The starting design is a 71-residue helical minibinder that finds no well-defined place to sit on its target, the DUF4939 domain-containing protein from Austropuccinia psidii MF-1. The structures here are predictions, and each verdict on binding is computed from their interfaces rather than measured.

Target sequence, possibly one domain of the protein: MGQLAQAVSSRDNSRAPECKNPSMKAPDSFDGTQAHKLRGFIQSCQLIFYNNPETFFSDRKKVLYSTSFLTGRSEKWIEPYLSNISNEDLSYPLNNWKLFETQSFTLFVNPNEVRKAG

Starting binder: SSSERSARALARIIREYLKLLREALARGRKASPTPEAQDALRRRARREGGRRGRRLERALAKLFREVERAQ

Predicted starting complex, target first:
């Protein structure tokens, strides 16, 4: 039992962090099949925005970040919008956090209140 | 359909970019996708062709610049 493995360490700081203490737990992905998880997903995203205000100063960045965690049914919903990512109109869901949030609740929690946002 | 397939391809390109952005944001470092990754994404957008492809290529270039400036 006397093996002493010499740790190679050129002081190269690849101990770049596992973020053993991440201030930014990433949201779990949201697949649109479990309505009760939507609020938690939205809240996880908002916590990240709150902790990084200099990065998330625009609704567009907030929405784009959140869409990267969408899968399944929610991914199918957002795909047409992502394919027109160049649209910068404030009434477009990728550019408006409140609209994104409202539409997601309408589609995955309260389906009788469908908003037609183009 | 061919239109849906194209939209899916564009969305996958954007998701790849957003994954790189998430990693940079999580670490508090400059978001700096490699030039090769940027070129690959822009080339894929151009391959889709037409109005959508050109718009996506411009949007990606703008997003890369905005991220680099913010960091």
């Amino acid at each position: 039992m006397g093996q002493l493995a010499q740790a190679v360490s050129s002081r190269d700081n690849s101990r770049a962090p596992e973020c053993k203490n991440p201030s930014m737990k990433a949201p779990d992905s949201f697949d649109g099949t479990q309505a009760h998880k939507l609020r938690g997903f939205i809240q996880s995203c908002q916590l990240i925005f709150y902790n990084n205000p200099e990065t998330f100063f625009s609704d567009r960045k907030k929405v784009l970040y959140s869409t990267s965690f969408l899968t399944g049914r929610s991914e199918k919903w957002i795909e047409p919008y992502l394919s027109n990512i160049s649209n910068e109109d404030l009434s477009y869901p990728l550019n408006n956090w409140k609209l994104f949030e409202t539409q997601s609740f309408t589609l995955f929690v309260n389906p009788n209140e469908v908003r037609k946002a183009g | 359909s061919s239109s849906e397939r194209s939209a899916r391809a564009l969305a996958r390109i954007i998701r790849e970019y957003l994954k790189l952005l998430r990693e940079a944001l999580a670490r508090g470092r400059k978001a700096s996708p490699t030039p090769e990754a940027q070129d690959a994404l822009r080339r894929r957008a151009r391959r889709e062709g037409g109005r959508r492809g050109r718009r996506l290529e411009r949007a990606l270039a703008k997003l890369f610049r905005e991220v680099e400036r913010a960091q």

Each mutant is built on the baseline, the best design so far, and compared with it. Replacements are always in the binder.

What does A26→S do? A26 lies in the first helix, and with the binder's position unsettled it has no contacts that can be trusted.

Result: The replacement is predicted to be harmless but of no real help. The mutant still lacks a reliable pose, so a small added hydroxyl here seems insufficient to anchor it. The starting design remains the baseline.

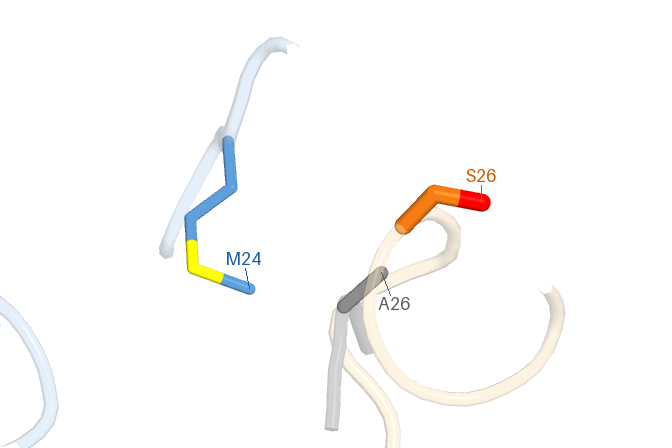
A26→S is shown near target M24, with the old side chain in gray, the new one in orange and target residues in blue. These views use one predicted model apiece and draw its polar contacts as dashes; the discussion ignores those that don't recur across predictions.

How do L18→Q and A31→L fare together? L18 is in the first helix and A31 in the following loop, and neither has an established partner.

Result: This mutant is predicted to bind better and becomes the baseline. It has a defined pose, in which Q18 hydrogen-bonds to target T67 and the backbone of target L64 while resting against target S68. L31 makes no consistent contact. An amide can satisfy polar groups that leucine cannot, which makes Q18 the likelier contributor, though the two replacements are not tested separately.

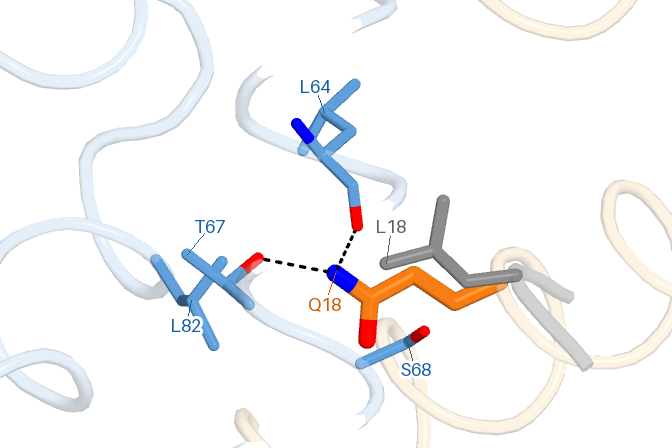
L18→Q is shown with target L64, T67, S68 and L82.

What follows from R52→Q and R55→K, both in the third helix? R52 grazes target S83, and R55 grazes target S86.

Result: Predicted binding is about the same, and the baseline stands. Q52 has no lasting contact, K55 still brushes target S86, and a shift in pose takes binder L10 off target S83. Both positions are probably too peripheral to matter much.

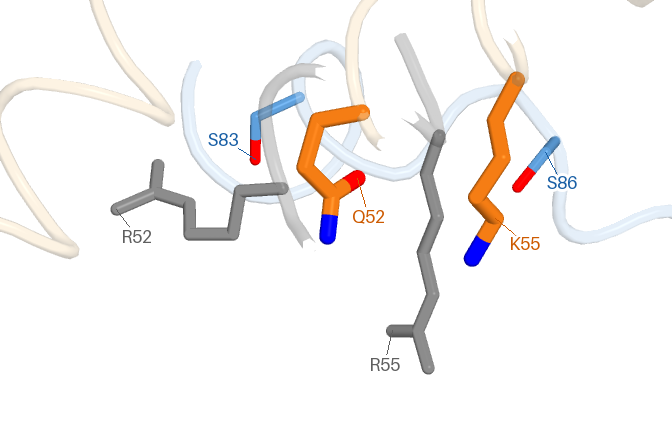
R52→Q and R55→K are shown with target S83 and S86.

What is the effect of Q18→L with L25→K? Q18 hydrogen-bonds to target T67 and the L64 backbone. Farther along the first helix, L25 packs against target N52, T55, F56 and Y65.

Result: The pair is predicted to be very harmful, and the binder no longer docks reliably. Leucine gives up the amide's hydrogen bonds, while lysine brings a charge to a partly aromatic patch. Either could be responsible.

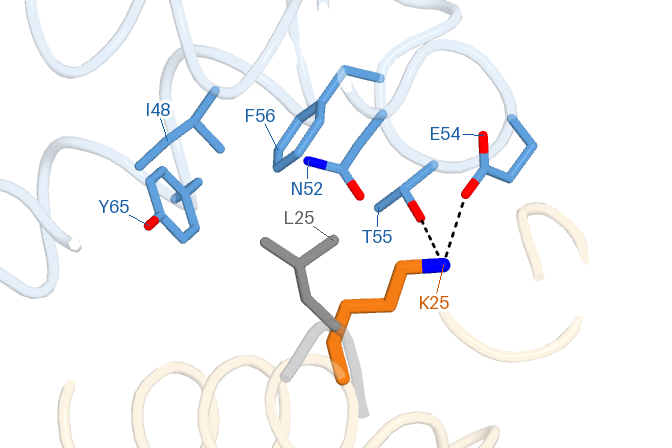
L25→K is shown with target residues including N52, T55, F56 and Y65.

How does a mutant with A7→K and Q18→F compare? A7, early in the first helix, has no regular partner, while Q18 meets target L64, T67 and S68.

Result: It is predicted to bind worse, with no dependable pose. Phenylalanine, like leucine, cannot reproduce the hydrogen bonds of Q18, which suggests that this spot needs more than hydrophobic bulk. A contribution from K7 cannot be excluded.

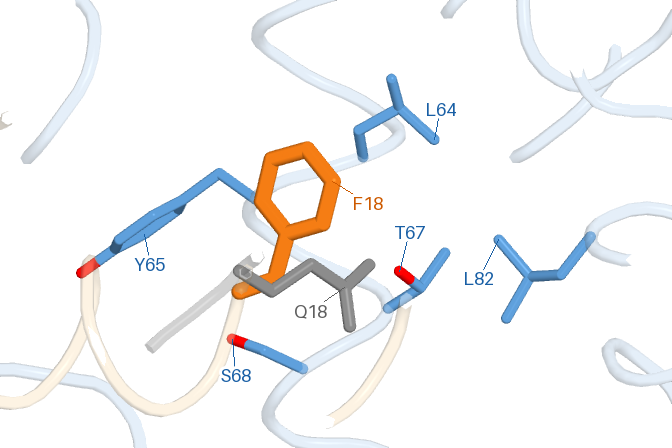
Q18→F is shown with target L64, Y65, T67, S68 and L82.

What happens with V67→M alone? V67 sits near the end of the third helix and has no consistent contact with the target.

Result: Methionine is predicted to be helpful, and M67 joins the baseline. It makes no steady contact at this stage either. The pose shifts, and binder A59 leaves target S86. Methionine is more flexible and generally suits a helix better than valine does, but the contacts do not explain the gain.

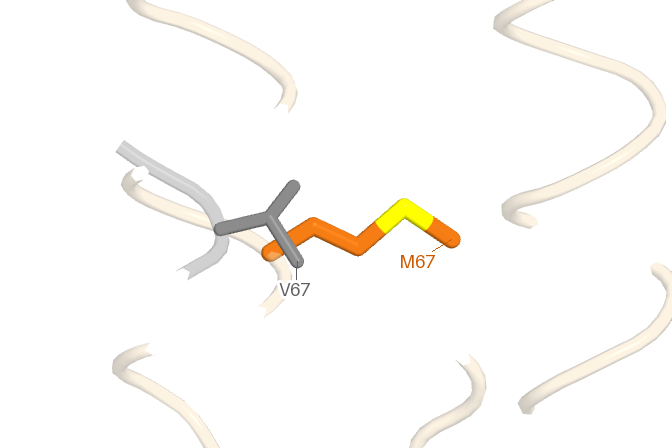
V67→M is shown, with no target residue close enough to be drawn.

Where do A7→L and R22→Y lead? In the current pose A7 just reaches target S83, while R22, in the first helix, lies against target Y65, S68 and F69.

Result: Predicted binding is far worse, and the pose becomes uncertain. A rigid ring may fit poorly where arginine's flexible chain runs along the target's aromatic residues. The larger side chain at position 7 could also interfere.

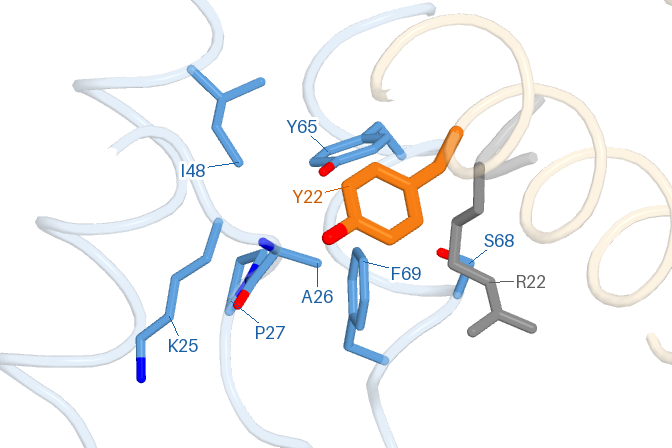
R22→Y is shown with target residues including Y65, S68 and F69.

What comes of K19→R with A70→V? K19, in the first helix, has no stable partner. A70, in the binder's tail, lightly touches target E54.

Result: Together they are predicted to be helpful, and both enter the baseline. V70 packs against target E54, while R19 remains without a partner. As the pose shifts, binder L31 gains target T55 and F56, and binder A59 regains target S86. Binder L21 loses target Y65, and binder L25 loses target T55. Valine's extra carbons may seat the tail better on this target loop, although R19 could share the credit.

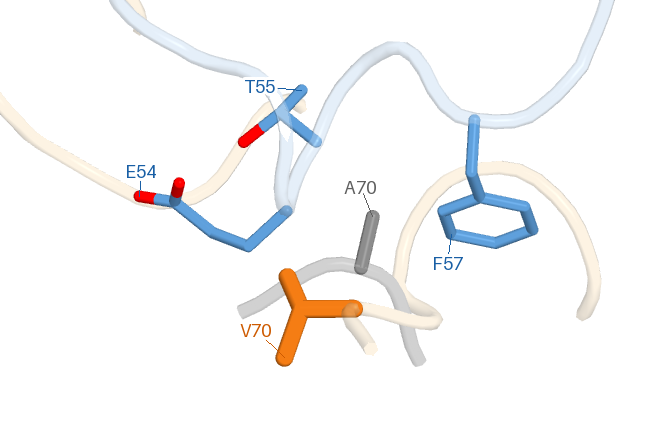
A70→V is shown with target E54, T55 and F57.

How does the binder respond to I14→L and L63→A? I14, in the first helix, packs against target L82 and I85. L63, in the third, packs against target L64 and I85.

Result: The mutant is predicted to bind much worse and has no trustworthy pose. The original residues meet the same hydrophobic patch from different helices. Reshaping one and shortening the other probably loosens that fit, but their separate costs are unknown.

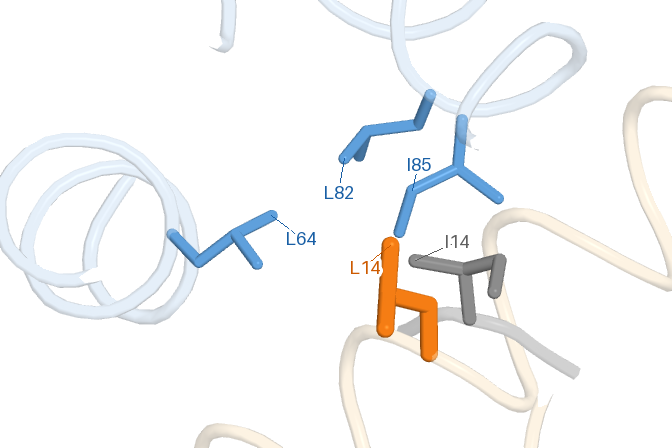
I14→L is shown with target L64, L82 and I85.

What do A59→I and Q71→I bring? A59, in the third helix, rests on target S86. The last residue, Q71, lies against target F57 and forms a backbone-to-backbone hydrogen bond with target E54.

Result: Better binding is predicted, so this mutant is the new baseline. I71 keeps both interactions, and I59 skims target I85 and S86. Binder E66 now packs against target R60, while binder A11 loses target E79. Isoleucine is plausibly a better neighbor for the phenylalanine ring than glutamine, though neither replacement is isolated.

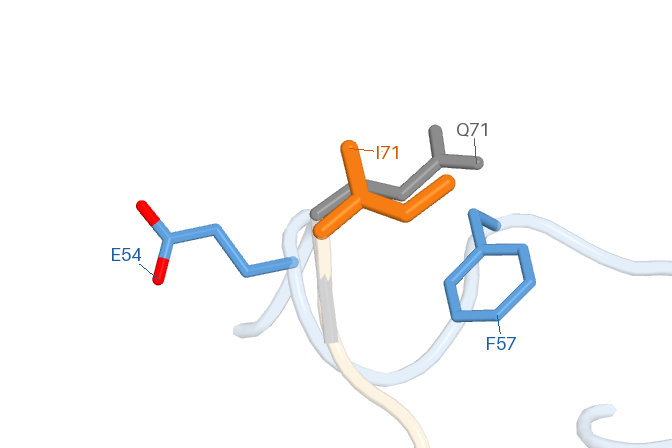
Q71→I is shown with target E54 and F57.

What about L21→F with I71→Q? L21, in the first helix, currently has no firm contact. I71 holds target E54 through the backbone and packs against target F57.

Result: This combination is predicted to be strongly harmful. Neither new residue holds a contact, and the pose moves, separating binder Q18 from target L82, binder L31 from target T55, and binder E66 from target R60. Glutamine made the tail contacts in an earlier baseline, so its return may not be the whole explanation. The bulk of F21 could also be displacing the binder.

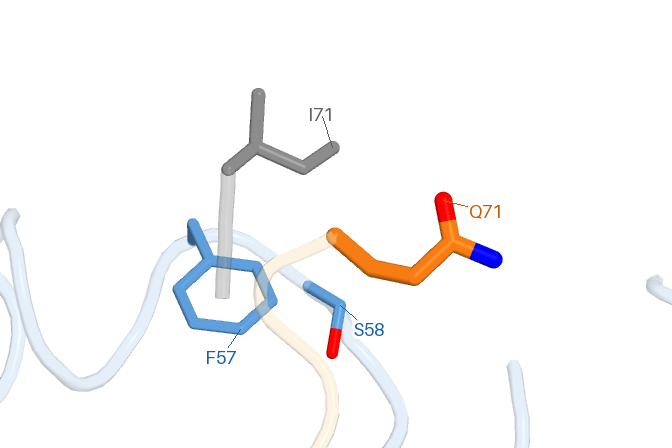
I71→Q is shown with target F57 and S58.

How do L25→V and R27→M turn out? Both are in the first helix, where L25 packs against target F56 and Y65 and R27 has no regular partner.

Result: The prediction is for much worse binding. V25 keeps both aromatic neighbors and adds target I48, while M27 makes no lasting contact. Elsewhere, binder R15 loses its hydrogen bond to the target L70 backbone, and both R15 and binder Q18 lose target L82. The damage appears to extend along the helix.

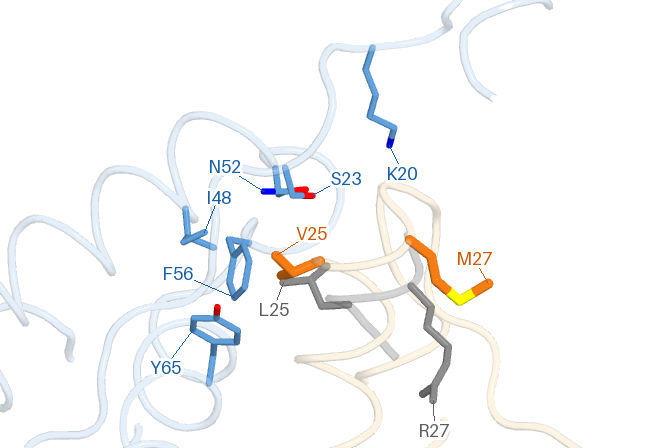
L25→V and R27→M are shown with target residues including I48, N52, F56 and Y65.

What does L25→V do on its own? The leucine again starts against target F56 and Y65.

Result: Valine is predicted to be harmful, though less so than the pair, which suggests that R27→M adds a cost. V25 touches target I48, F56 and Y65, and the pose shifts. Binder Y17 gains target L64, and binder L21 gains target K61 and Y65. However, binder R15 loses its packing on target E75 and its hydrogen bonds to the backbones of target T67 and L70. The shorter, branched side chain may reseat the helix, trading those bonds for less useful packing.

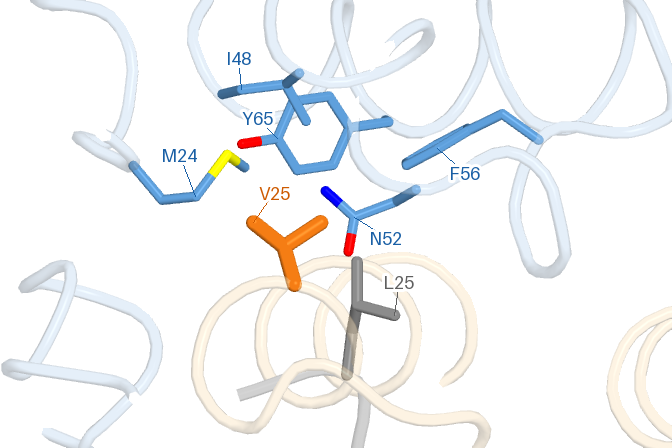
L25→V is shown with target M24, I48, N52, F56 and Y65.

What is the outcome of R22→K with V70→A? R22 now hydrogen-bonds to the backbone of target S68 and packs against target S68 and F69. V70 rests on target E54.

Result: These replacements are predicted to be very harmful, leaving no reliable pose. Lysine keeps the charge but lacks arginine's flat guanidinium group, which offers several hydrogen-bond donors. Its shape may therefore matter here, as the tyrosine mutant also suggests. Alanine removes packing from the tail at the same time, so the blame cannot be divided.

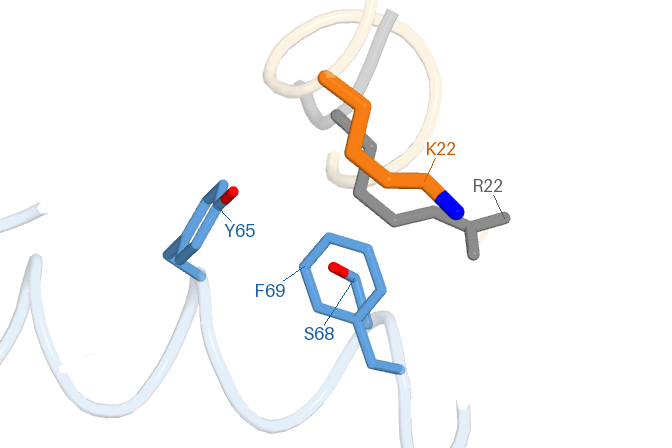
R22→K is shown with target Y65, S68 and F69.

How does I13→L with K62→R perform? I13, in the first helix, has no steady contact. K62, in the third, forms a salt bridge with target E88.

Result: The mutant is predicted to bind better, and both replacements are carried forward. Neither L13 nor R62 has a consistent target partner. The salt bridge thus appears dispensable, but the contacts offer no reason for the improvement.

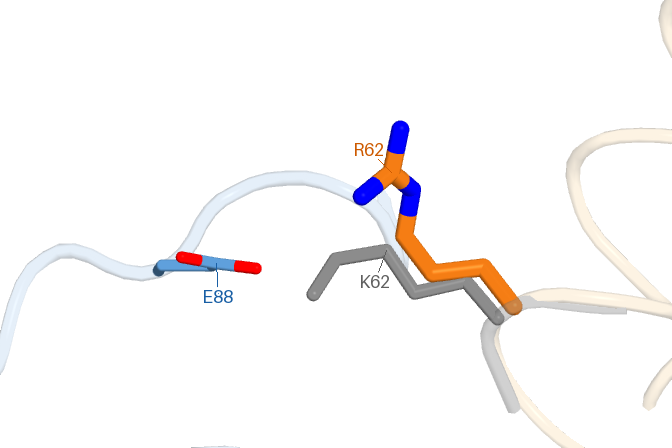
K62→R is shown with target E88.

What do Q18→P and A26→F produce? Q18 hydrogen-bonds to target T67 and the L64 backbone and packs against target S68 and L82. A26 has no fixed partner.

Result: Predicted binding falls sharply, and the binder has no settled position. Proline removes the side-chain amide and tends to kink a helix, so it is a likely culprit. The large ring at position 26 may add crowding.

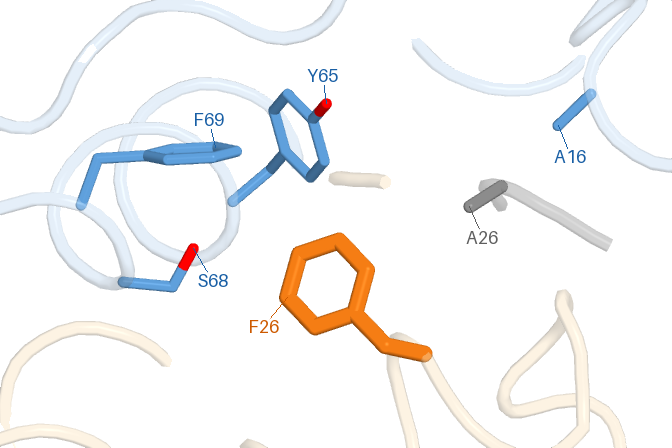
A26→F is shown with target A16, Y65, S68 and F69.

What does K30→P change? K30, in the loop after the first helix, forms a salt bridge with target E54.

Result: The mutant is predicted to bind worse. P30 makes no steady contact. Losing the charge pair is the simplest explanation, although proline may also restrict the loop's shape.

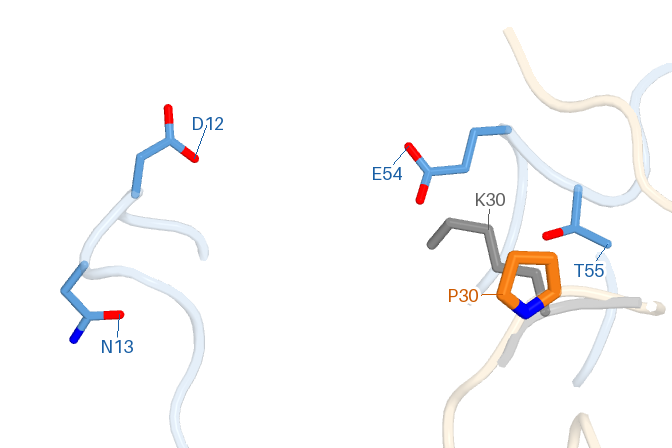
K30→P is shown with target D12, N13, E54 and T55.

How do A11→P and L63→F affect the design? A11, in the first helix, packs against target S83, and L63, in the third, against target I85.

Result: Much worse binding is predicted, with no dependable pose. Proline may distort the main binding helix, and phenylalanine may be too large for leucine's place. The earlier alanine mutant also fits a preference for a medium-sized side chain at position 63, but each comes with a second replacement.

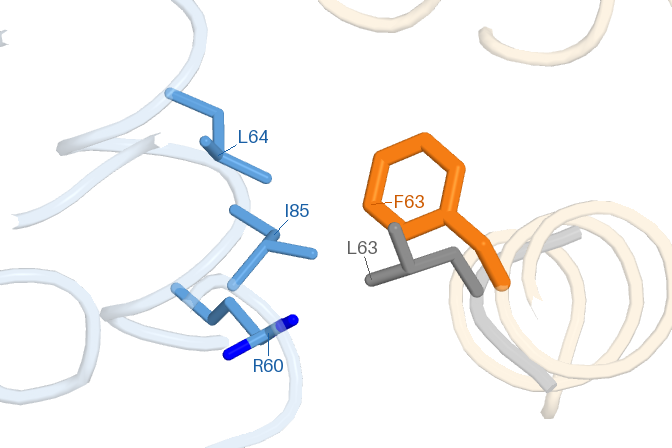
L63→F is shown with target R60, L64 and I85.

What happens with E66→Q and R69→A? E66, in the third helix, packs against target R60 and forms a salt bridge with it. R69, in the tail, lies on target F57 and hydrogen-bonds through its backbone to target K61.

Result: The pair is predicted to be highly harmful. Q66 still packs against target R60, but a neutral hydrogen bond replaces the salt bridge. A69 keeps the backbone bond and loses target F57. Binder R62 gains target E88, while binder R15 and Q18 lose target L82 and binder V70 loses target E54. Weaker charge pairing and less cover for the aromatic ring may both contribute.

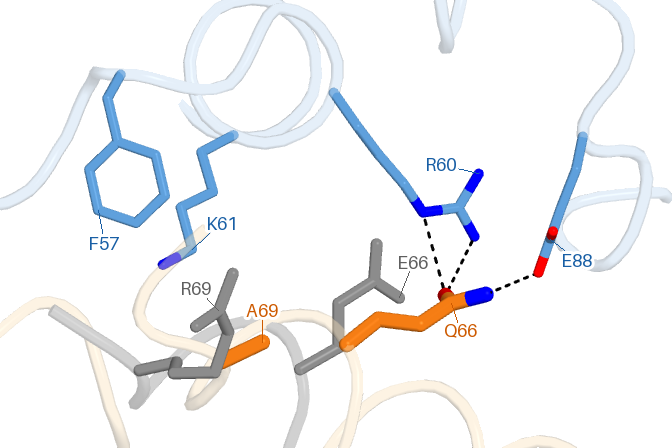
E66→Q and R69→A are shown with target F57, R60, K61 and E88.

The best design is the last baseline, carrying I13→L, L18→Q, K19→R, A31→L, A59→I, K62→R, V67→M, A70→V and Q71→I. It is predicted to bind far better than the start, through a confidently modelled interface.

Final binder: SSSERSARALARLIREYQRLLREALARGRKLSPTPEAQDALRRRARREGGRRGRRLERILARLFREMERVI

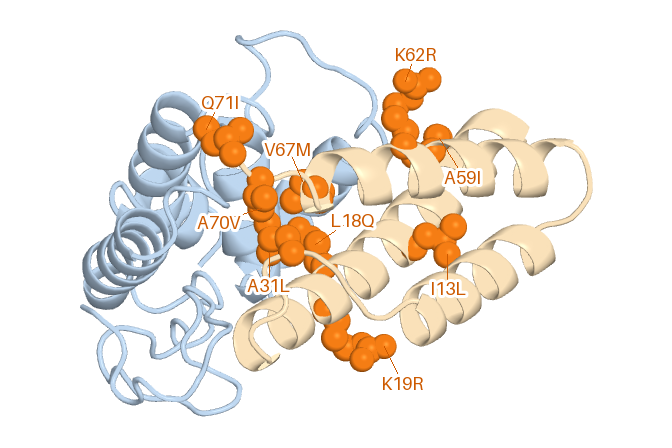
The final complex shows the target in pale blue and the binder in pale orange, with side chains that differ from the start as orange spheres.

The predictions favor a first helix that offers polar side chains to the target's exposed backbone. Binder Q18 bonds to target T67 and the L64 backbone, and binder R22 to the target S68 backbone. Binder R15 reaches the backbones of target T67 and L70 and forms a salt bridge with target E75.

On either side, the models favor well-fitted aliphatic residues. Binder I14 and L63 cover target I85, with I14 also on target L82, and binder L10 and A11 rest on target S83. Binder L25 meets target F56 and Y65, and binder L31 meets target T55 and F56.

At the binder's far end, M67 packs against target K61 and L64, V70 against target E54, and R69 and I71 against target F57, supported by backbone hydrogen bonds. The favored charges are a positive binder K30 opposite target E54 and a negative binder E66 opposite target R60.

The clearest things to avoid, because they are tested alone, are valine at binder position 25 and proline at 30. Paired replacements also argue against nonpolar residues at 18, substitutes for arginine at 22, resizing the leucine at 63, prolines in the first helix, and stripping the charges from 66 and 69.